Designing a minibinder against a Brevundimonas repair endonuclease

The target is the very-short-patch-repair endonuclease of Brevundimonas: MSPPEARLWVRLRARRLEGCKFRRQHPCGPFILDFYCAAARLAVEVDGESHNDPDQIAHDRRRTRWLAARGIRVVRIAAVDVRDELDGVLAFIVRVVRERTANRGGAPSTPRAGSPGRSPSPSPTGR

The starting minibinder has 79 residues: MTEEEEFERGLRLMRELVRRGEPGAEPSPEERAIVVRFYIYARNPVRPEGVSPRSREIFREIRRLYRERRRLRREARRQ

Predicted structure:
Amino acid sequence: MSPPEARLWVRLRARRLEGCKFRRQHPCGPFILDFYCAAARLAVEVDGESHNDPDQIAHDRRRTRWLAARGIRVVRIAAVDVRDELDGVLAFIVRVVRERTANRGGAPSTPRAGSPGRSPSPSPTGR
Amino acid sequence: MTEEEEFERGLRLMRELVRRGEPGAEPSPEERAIVVRFYIYARNPVRPEGVSPRSREIFREIRRLYRERRRLRREARRQ
Repeated sequence: MSPPEARLWVRLRARRLEGCKFRRQHPCGPFILDFYCAAARLAVEVDGESHNDPDQIAHDRRRTRWLAARGIRVVRIAAVDVRDELDGVLAFIVRVVRERTANRGGAPSTPRAGSPGRSPSPSPTGR
Repeated sequence: MTEEEEFERGLRLMRELVRRGEPGAEPSPEERAIVVRFYIYARNPVRPEGVSPRSREIFREIRRLYRERRRLRREARRQ
């Protein structure tokens, strides 16, 4: 396990991130996910620096599509950001978990975040 | 605020931070959270298959500016 992955795991393990249960090295079909939260169907993966290889880019795209078809969102975070911006990375993960669990929990949607590239709601905007 | 409006705000903040580029100037905790959030969102769009051409351009620019700002910060902190 790389040092950036280990730093992130220390903050995720044992429900330390807002009570969210993350599993490390979670098998999922033909893939192994770095960190996986089942409640949010969220995979978090720490990327190294050499992702300009076309074969790796194609593999990453296929992996993301395969997981998305099964309701699993993949978030890729650069290793340097885990090293240098760990608190911001954690805040982002919490936000994604909350968004995904709020939708499943039936939370009321006023106000709601708009979805880019889709028909925007014509509802009165309000806060 | 809509997600697209947040991305436009993030792009503006990124441009401002790169233009400032001052050594040793750390963003506030709130600015850091915004910058990291928009960069990560730009790399991980909520609907990857539905990203519009305009949004794709914005995401590319956010990623470029974020990496440039990070490089400048690292160089400023080296001794």

At the site, the binder's second helix lays V36 and I40 against a helical patch formed by target G88, V89 and F92. Binder N44 meets a target strand, while the third helix faces acidic target residues D81 and E85. Every structure and outcome here is a computed estimate, not a measurement. All mutations are in the binder.

1. Does R37->A + P45->E + E68->R favour binding or disfavour it? Binder R37 lies against the like-charged target R95, loop residue P45 grazes target R73, and E68 in helix 3 has no steady partner. Prediction: Disfavours it. The variant cannot be placed reliably on the target, so the cause is unclear. The starting design remains the current lead.

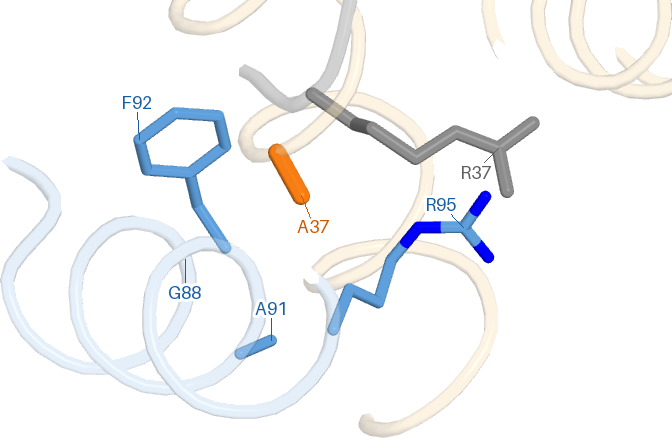
R37->A near target G88, A91, F92 and R95, with the old side chain gray, the new one orange and target residues blue. Only one of the repeated predictions is pictured each time, with dashes for its possible hydrogen bonds; a bond that most other predictions lack is treated as absent in the text.

2. Suppose V36->F + N44->W + G50->L were present. Would this become a poorer binder? V36 rests on target E85, G88 and V89, N44 hydrogen-bonds with target R73 and R76, and loop residue G50 makes no lasting contact. Prediction: Yes, a poorer one. No dependable complex emerges. Added bulk may crowd the interface, though no single mutation can be blamed.

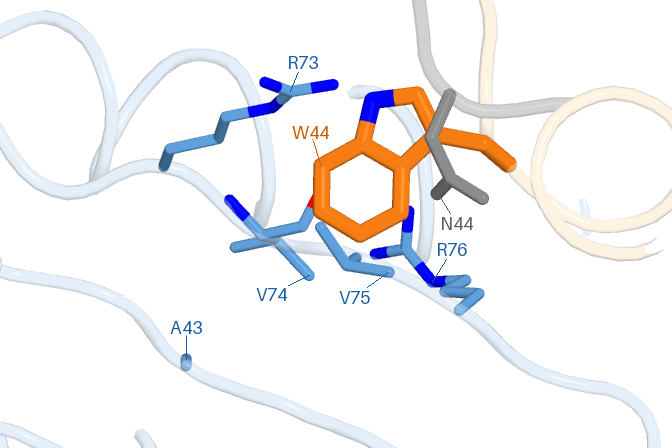
N44->W, laid onto the earlier pose, near target R73, V74, V75 and R76.

3. Is the R37->G + F38->Q + A42->V variant a weaker or stronger partner for the target? Of these helix 2 residues, only R37 has a steady contact, with target R95. Prediction: Far stronger, it appears, and it becomes the current lead. G37 just brushes target F92. The binder shifts, its R77 pairing with target D84 while nearing target R83, and its Y39 leaving target D81. Relief of repulsion at position 37 may contribute, but round 1 also removes that arginine, and neither round isolates it.

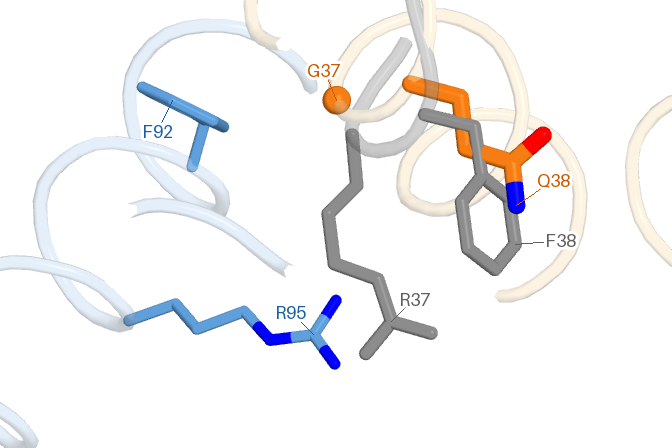
R37->G + F38->Q with target F92 and R95.

4. Claim: the I40->V + Y41->V + R73->N variant and the current lead bind about equally. True or false? I40 nestles against target I77, V89 and F92, Y41 skims target R73 and F92, and binder R73 lightly meets target E85. Prediction: False; the variant binds far worse. V40 touches target V75 and F92, the other two new residues find no partner, and the shifted binder loses Y66's packing on target D81. The smaller side chains probably fill the interface less well.

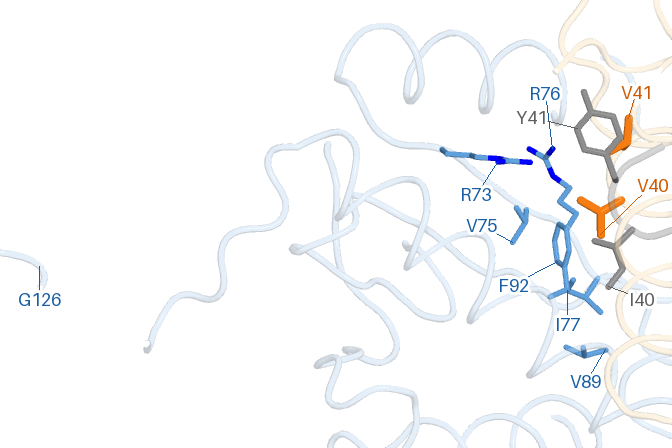
I40->V + Y41->V with target R73, V75, I77, V89 and F92.

5. Is binding preserved in the E8->R + R20->L + A25->I variant? E8 and R20 sit in helix 1 and A25 in a loop, none steadily touching the target. Prediction: No, it is greatly reduced. No trustworthy bound arrangement is found. An effect on the binder's own fold is possible, but the contacts offer no explanation.

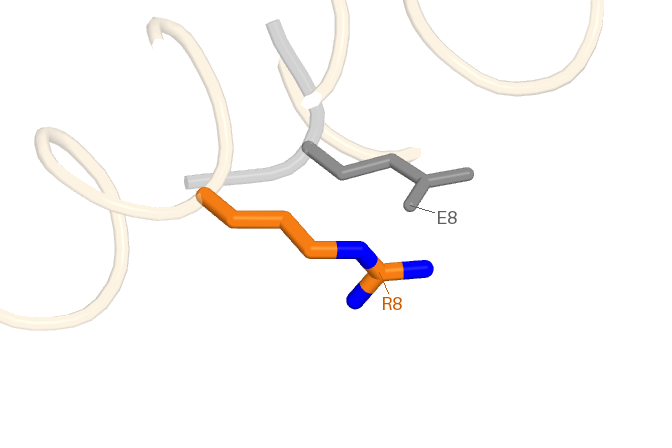
E8->R, with no target residue close enough to draw.

6. Does N44->E favour binding or disfavour it? In the loop after helix 2, N44 makes a backbone hydrogen bond with target R73, lies against target V75 and R76, and bonds to the latter's backbone. Prediction: Strongly disfavours it. E44 trades all this for a salt bridge to target R76. Glutamate's side chain is longer and cannot donate a hydrogen bond, which probably makes it a poor match for the strand.

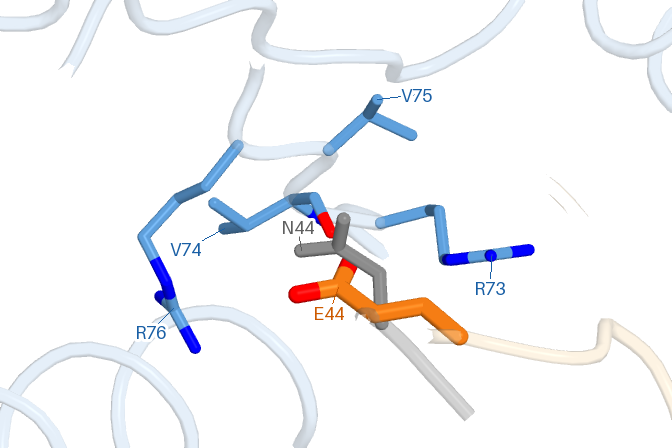
N44->E beside target R73, V74, V75 and R76.

7. Suppose Y66->N were present. Would binding suffer? Y66, in helix 3, both leans on target D81 and hydrogen-bonds to it. Prediction: Yes, severely. N66 holds no contact, and the binder moves, separating R32 from target E85 and I40 from target V89, and breaking N44's bond to target R73. Tyrosine's reach seems to brace the wider interface.

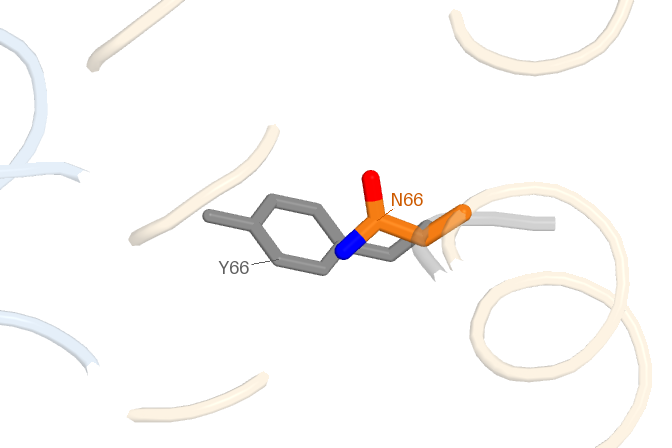
Y66->N, with the old binder laid onto the new pose and no target residue in drawing range.

8. Is the P23->Q variant a weaker or stronger partner? P23 belongs to helix 1 and has no regular contact with the target. Prediction: Stronger, it appears, and the mutation joins the current lead. Q23 does not engage the target either, so contacts do not explain the gain. Replacing a rigid proline may let the helix settle more comfortably.

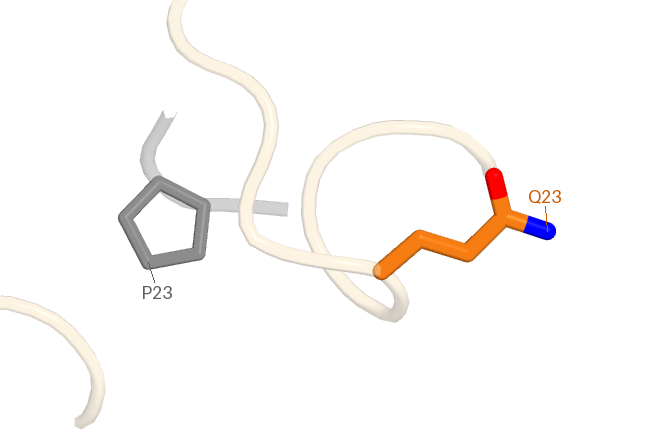
P23->Q, with the old binder laid onto the new pose and no target residue near enough to show.

9. Claim: the E6->L + V36->A + P45->E variant and the current lead bind about equally. True or false? E6 in helix 1 forms a salt bridge with target R95, V36 covers target E85, G88 and V89, and P45 now has no steady partner. Prediction: False; the variant binds far worse. Its position on the target becomes uncertain. Lost charge pairing, lost packing or an altered loop could each be responsible.

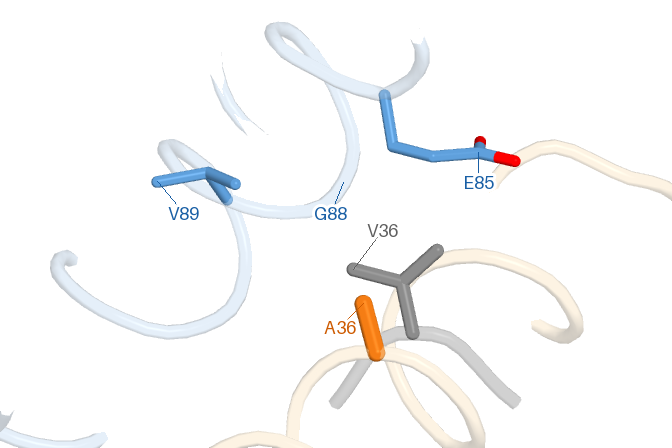
V36->A facing target E85, G88 and V89.

10. Is binding preserved with E8->R alone? This helix 1 glutamate has no persistent target contact. Prediction: No, it is sharply reduced. R8 has none either, and binder N44 stops packing against target R76, which hardly explains so large a drop. The charge reversal presumably acts indirectly, and could account for much of the loss in round 5.

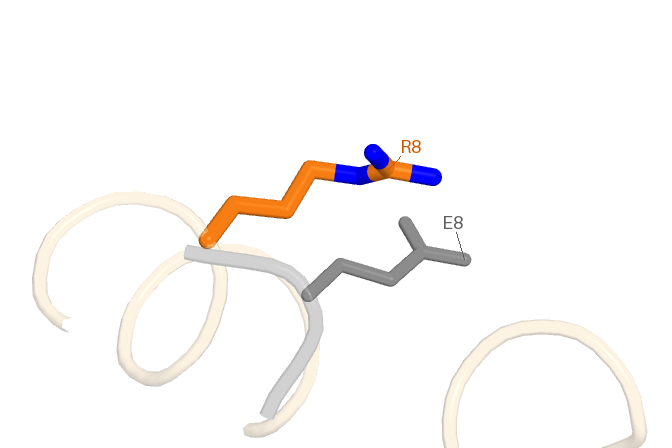
E8->R, with no target residue in drawing range.

11. Does P45->E alone favour binding or disfavour it? The proline follows binder N44 but has no firm contact of its own. Prediction: Disfavours it. E45 finds no partner, and as the binder shifts, N44 loses its backbone bond to target R73 and V36 leaves target V89. Proline's stiffness probably helps hold the loop against the strand.

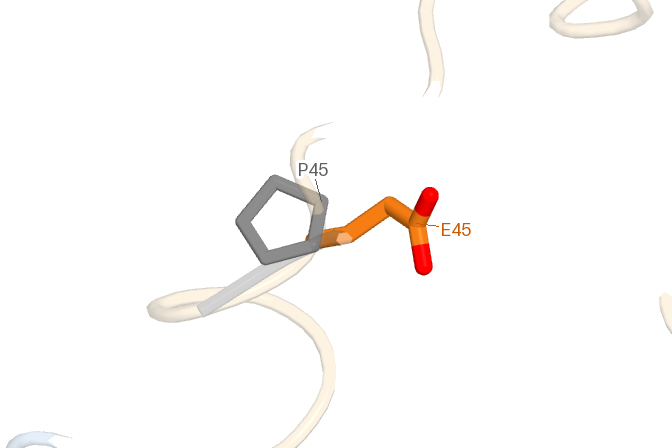
P45->E, with no target residue close enough to draw.

12. Suppose I40->L were present. Would this become a poorer binder? I40 fits among target I77, V89 and F92. Prediction: Yes, a poorer one. L40 touches the same residues, yet the binder moves and its V36 slips off target V89. Leucine matches isoleucine in size but branches farther from the backbone, so shape appears to matter here.

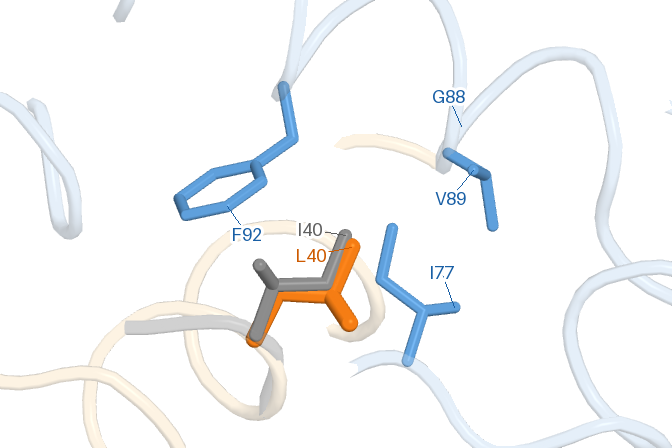
I40->L near target I77, G88, V89 and F92, with the old binder laid onto the new pose.

13. Is the I34->A variant a weaker or stronger partner? I34 lies in helix 2 without steadily touching the target. Prediction: Stronger, it appears, and it becomes the current lead. A34 also stays out of the interface, while binder R32 gains packing on target E85 and binder E6 loses its bridge to target R95. A smaller side chain may adjust how the binder's helices sit together.

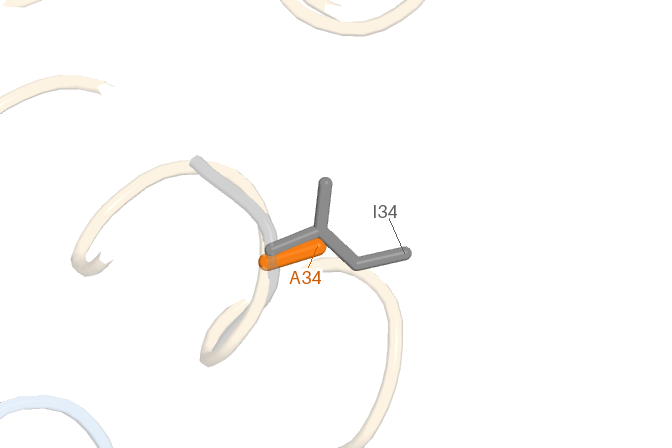
I34->A, with no target residue near enough to show.

14. Claim: the I40->V + R43->Y + N44->Q variant and the current lead bind about equally. True or false? I40 contacts target I77, V89 and F92, R43 forms a salt bridge with target D47, and N44 holds target R73, V75 and R76. Prediction: False; the variant binds far worse. V40 keeps only target F92, Y43 packs and hydrogen-bonds with target D47 without pairing charges, and Q44 keeps only target R76. Binder Y39 also loses a hydrogen bond to target E49. Any of these losses could matter.

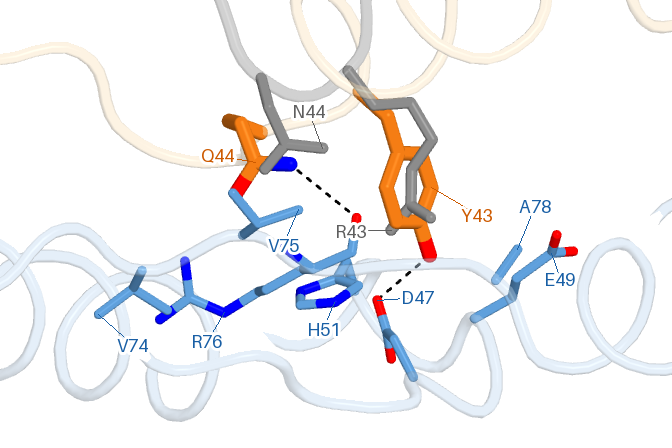
R43->Y + N44->Q with target D47, E49, V75 and R76.

15. Is binding preserved when P45->E is made in the current lead, now carrying A34? The loop proline still lacks a steady target contact. Prediction: No, it is greatly reduced. E45 bridges to target R73, and binder R70 to target D84, but the pose shifts. V36 leaves target V89, R32 loses packing on target E85, and Y39 loses its bond to target E49. As in round 11, the loop seems to need proline, and new salt bridges do not compensate.

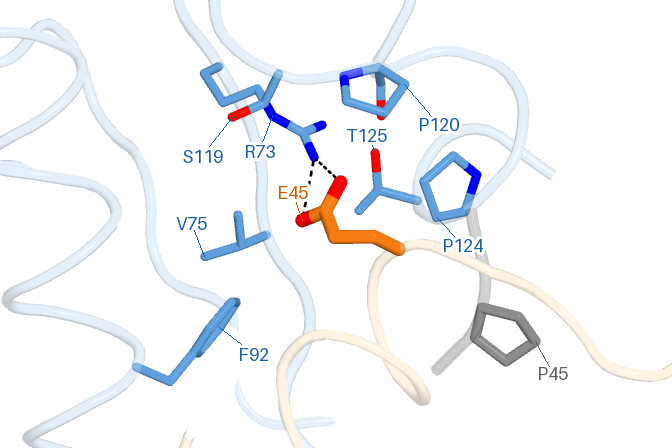
P45->E near target R73, V75 and F92, with the old binder laid onto the new pose.

16. Does E49->Q favour binding or disfavour it? The binder's E49 is a loop residue with no lasting target partner. Prediction: Disfavours it. Q49 has no partner either. Binder R67 gains a salt bridge to the target's E49, while binder I40 loses touch with target I77. That packing may outweigh the new bridge, though its link to the mutation is unclear.

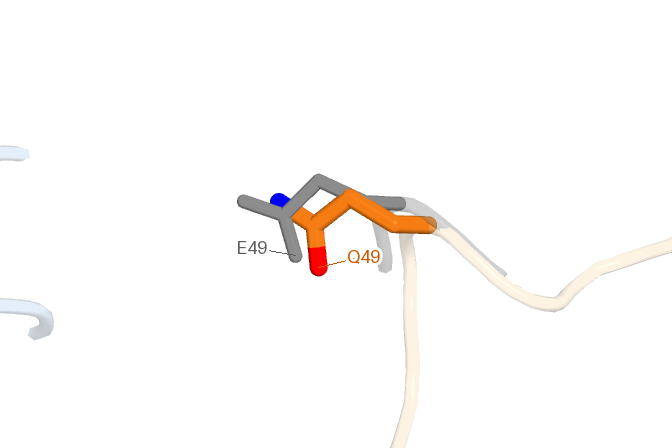
Binder E49->Q, with no target residue in drawing range.

17. Suppose V36->A were made alone. Would binding suffer? This helix 2 valine presses on target E85, G88 and V89. Prediction: Yes, severely. The variant has no reliable placement on the target. Alanine is probably too small to fill the space over target G88, which has no side chain, and this mutation could by itself explain round 9.

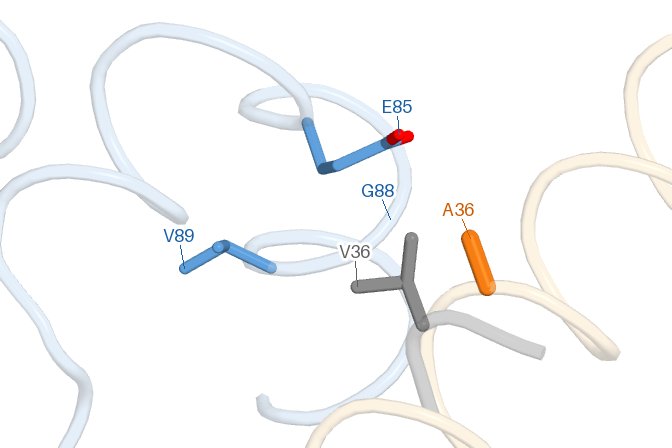
V36->A with target E85, G88 and V89.

The best design comes from round 13, carries P23->Q + I34->A + R37->G + F38->Q + A42->V, and is predicted to bind far better than the start: MTEEEEFERGLRLMRELVRRGEQGAEPSPEERAAVVGQYIYVRNPVRPEGVSPRSREIFREIRRLYRERRRLRREARRQ

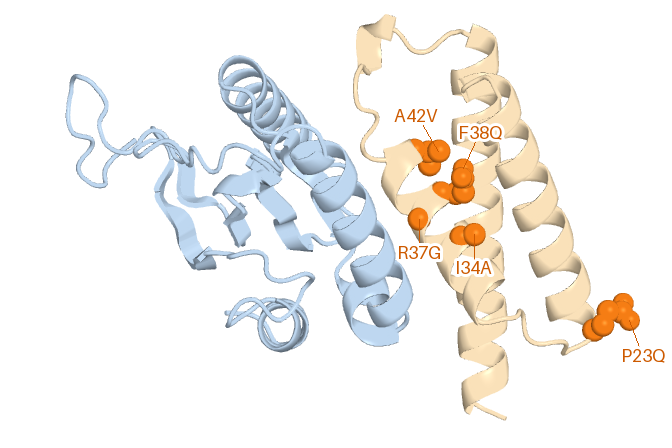
The final complex, with the target pale blue, the binder pale orange and side chains that differ from the start as orange spheres.

What, then, does this target want? The predictions favour a closely fitted hydrophobic centre, with binder V36 over target G88 and V89, and binder I40 against target I77, V89 and F92. Around it, they favour a short amide at binder position 44 for the target strand, a rigid proline at 45, and a tyrosine at 66 that reaches target D81. Binder arginines 32, 43, 69, 70, 73 and 77 complement target D47, E49, D81, D84 and E85, although none is tested alone.

The predictions disfavour shrinking binder V36 or Y66, reshaping I40, putting glutamate at 44 or 45, and reversing binder E8 or neutralising binder E49. The modelled gains come from the margins and beyond: Q23 and A34 individually, and G37, Q38 and V42 as a group.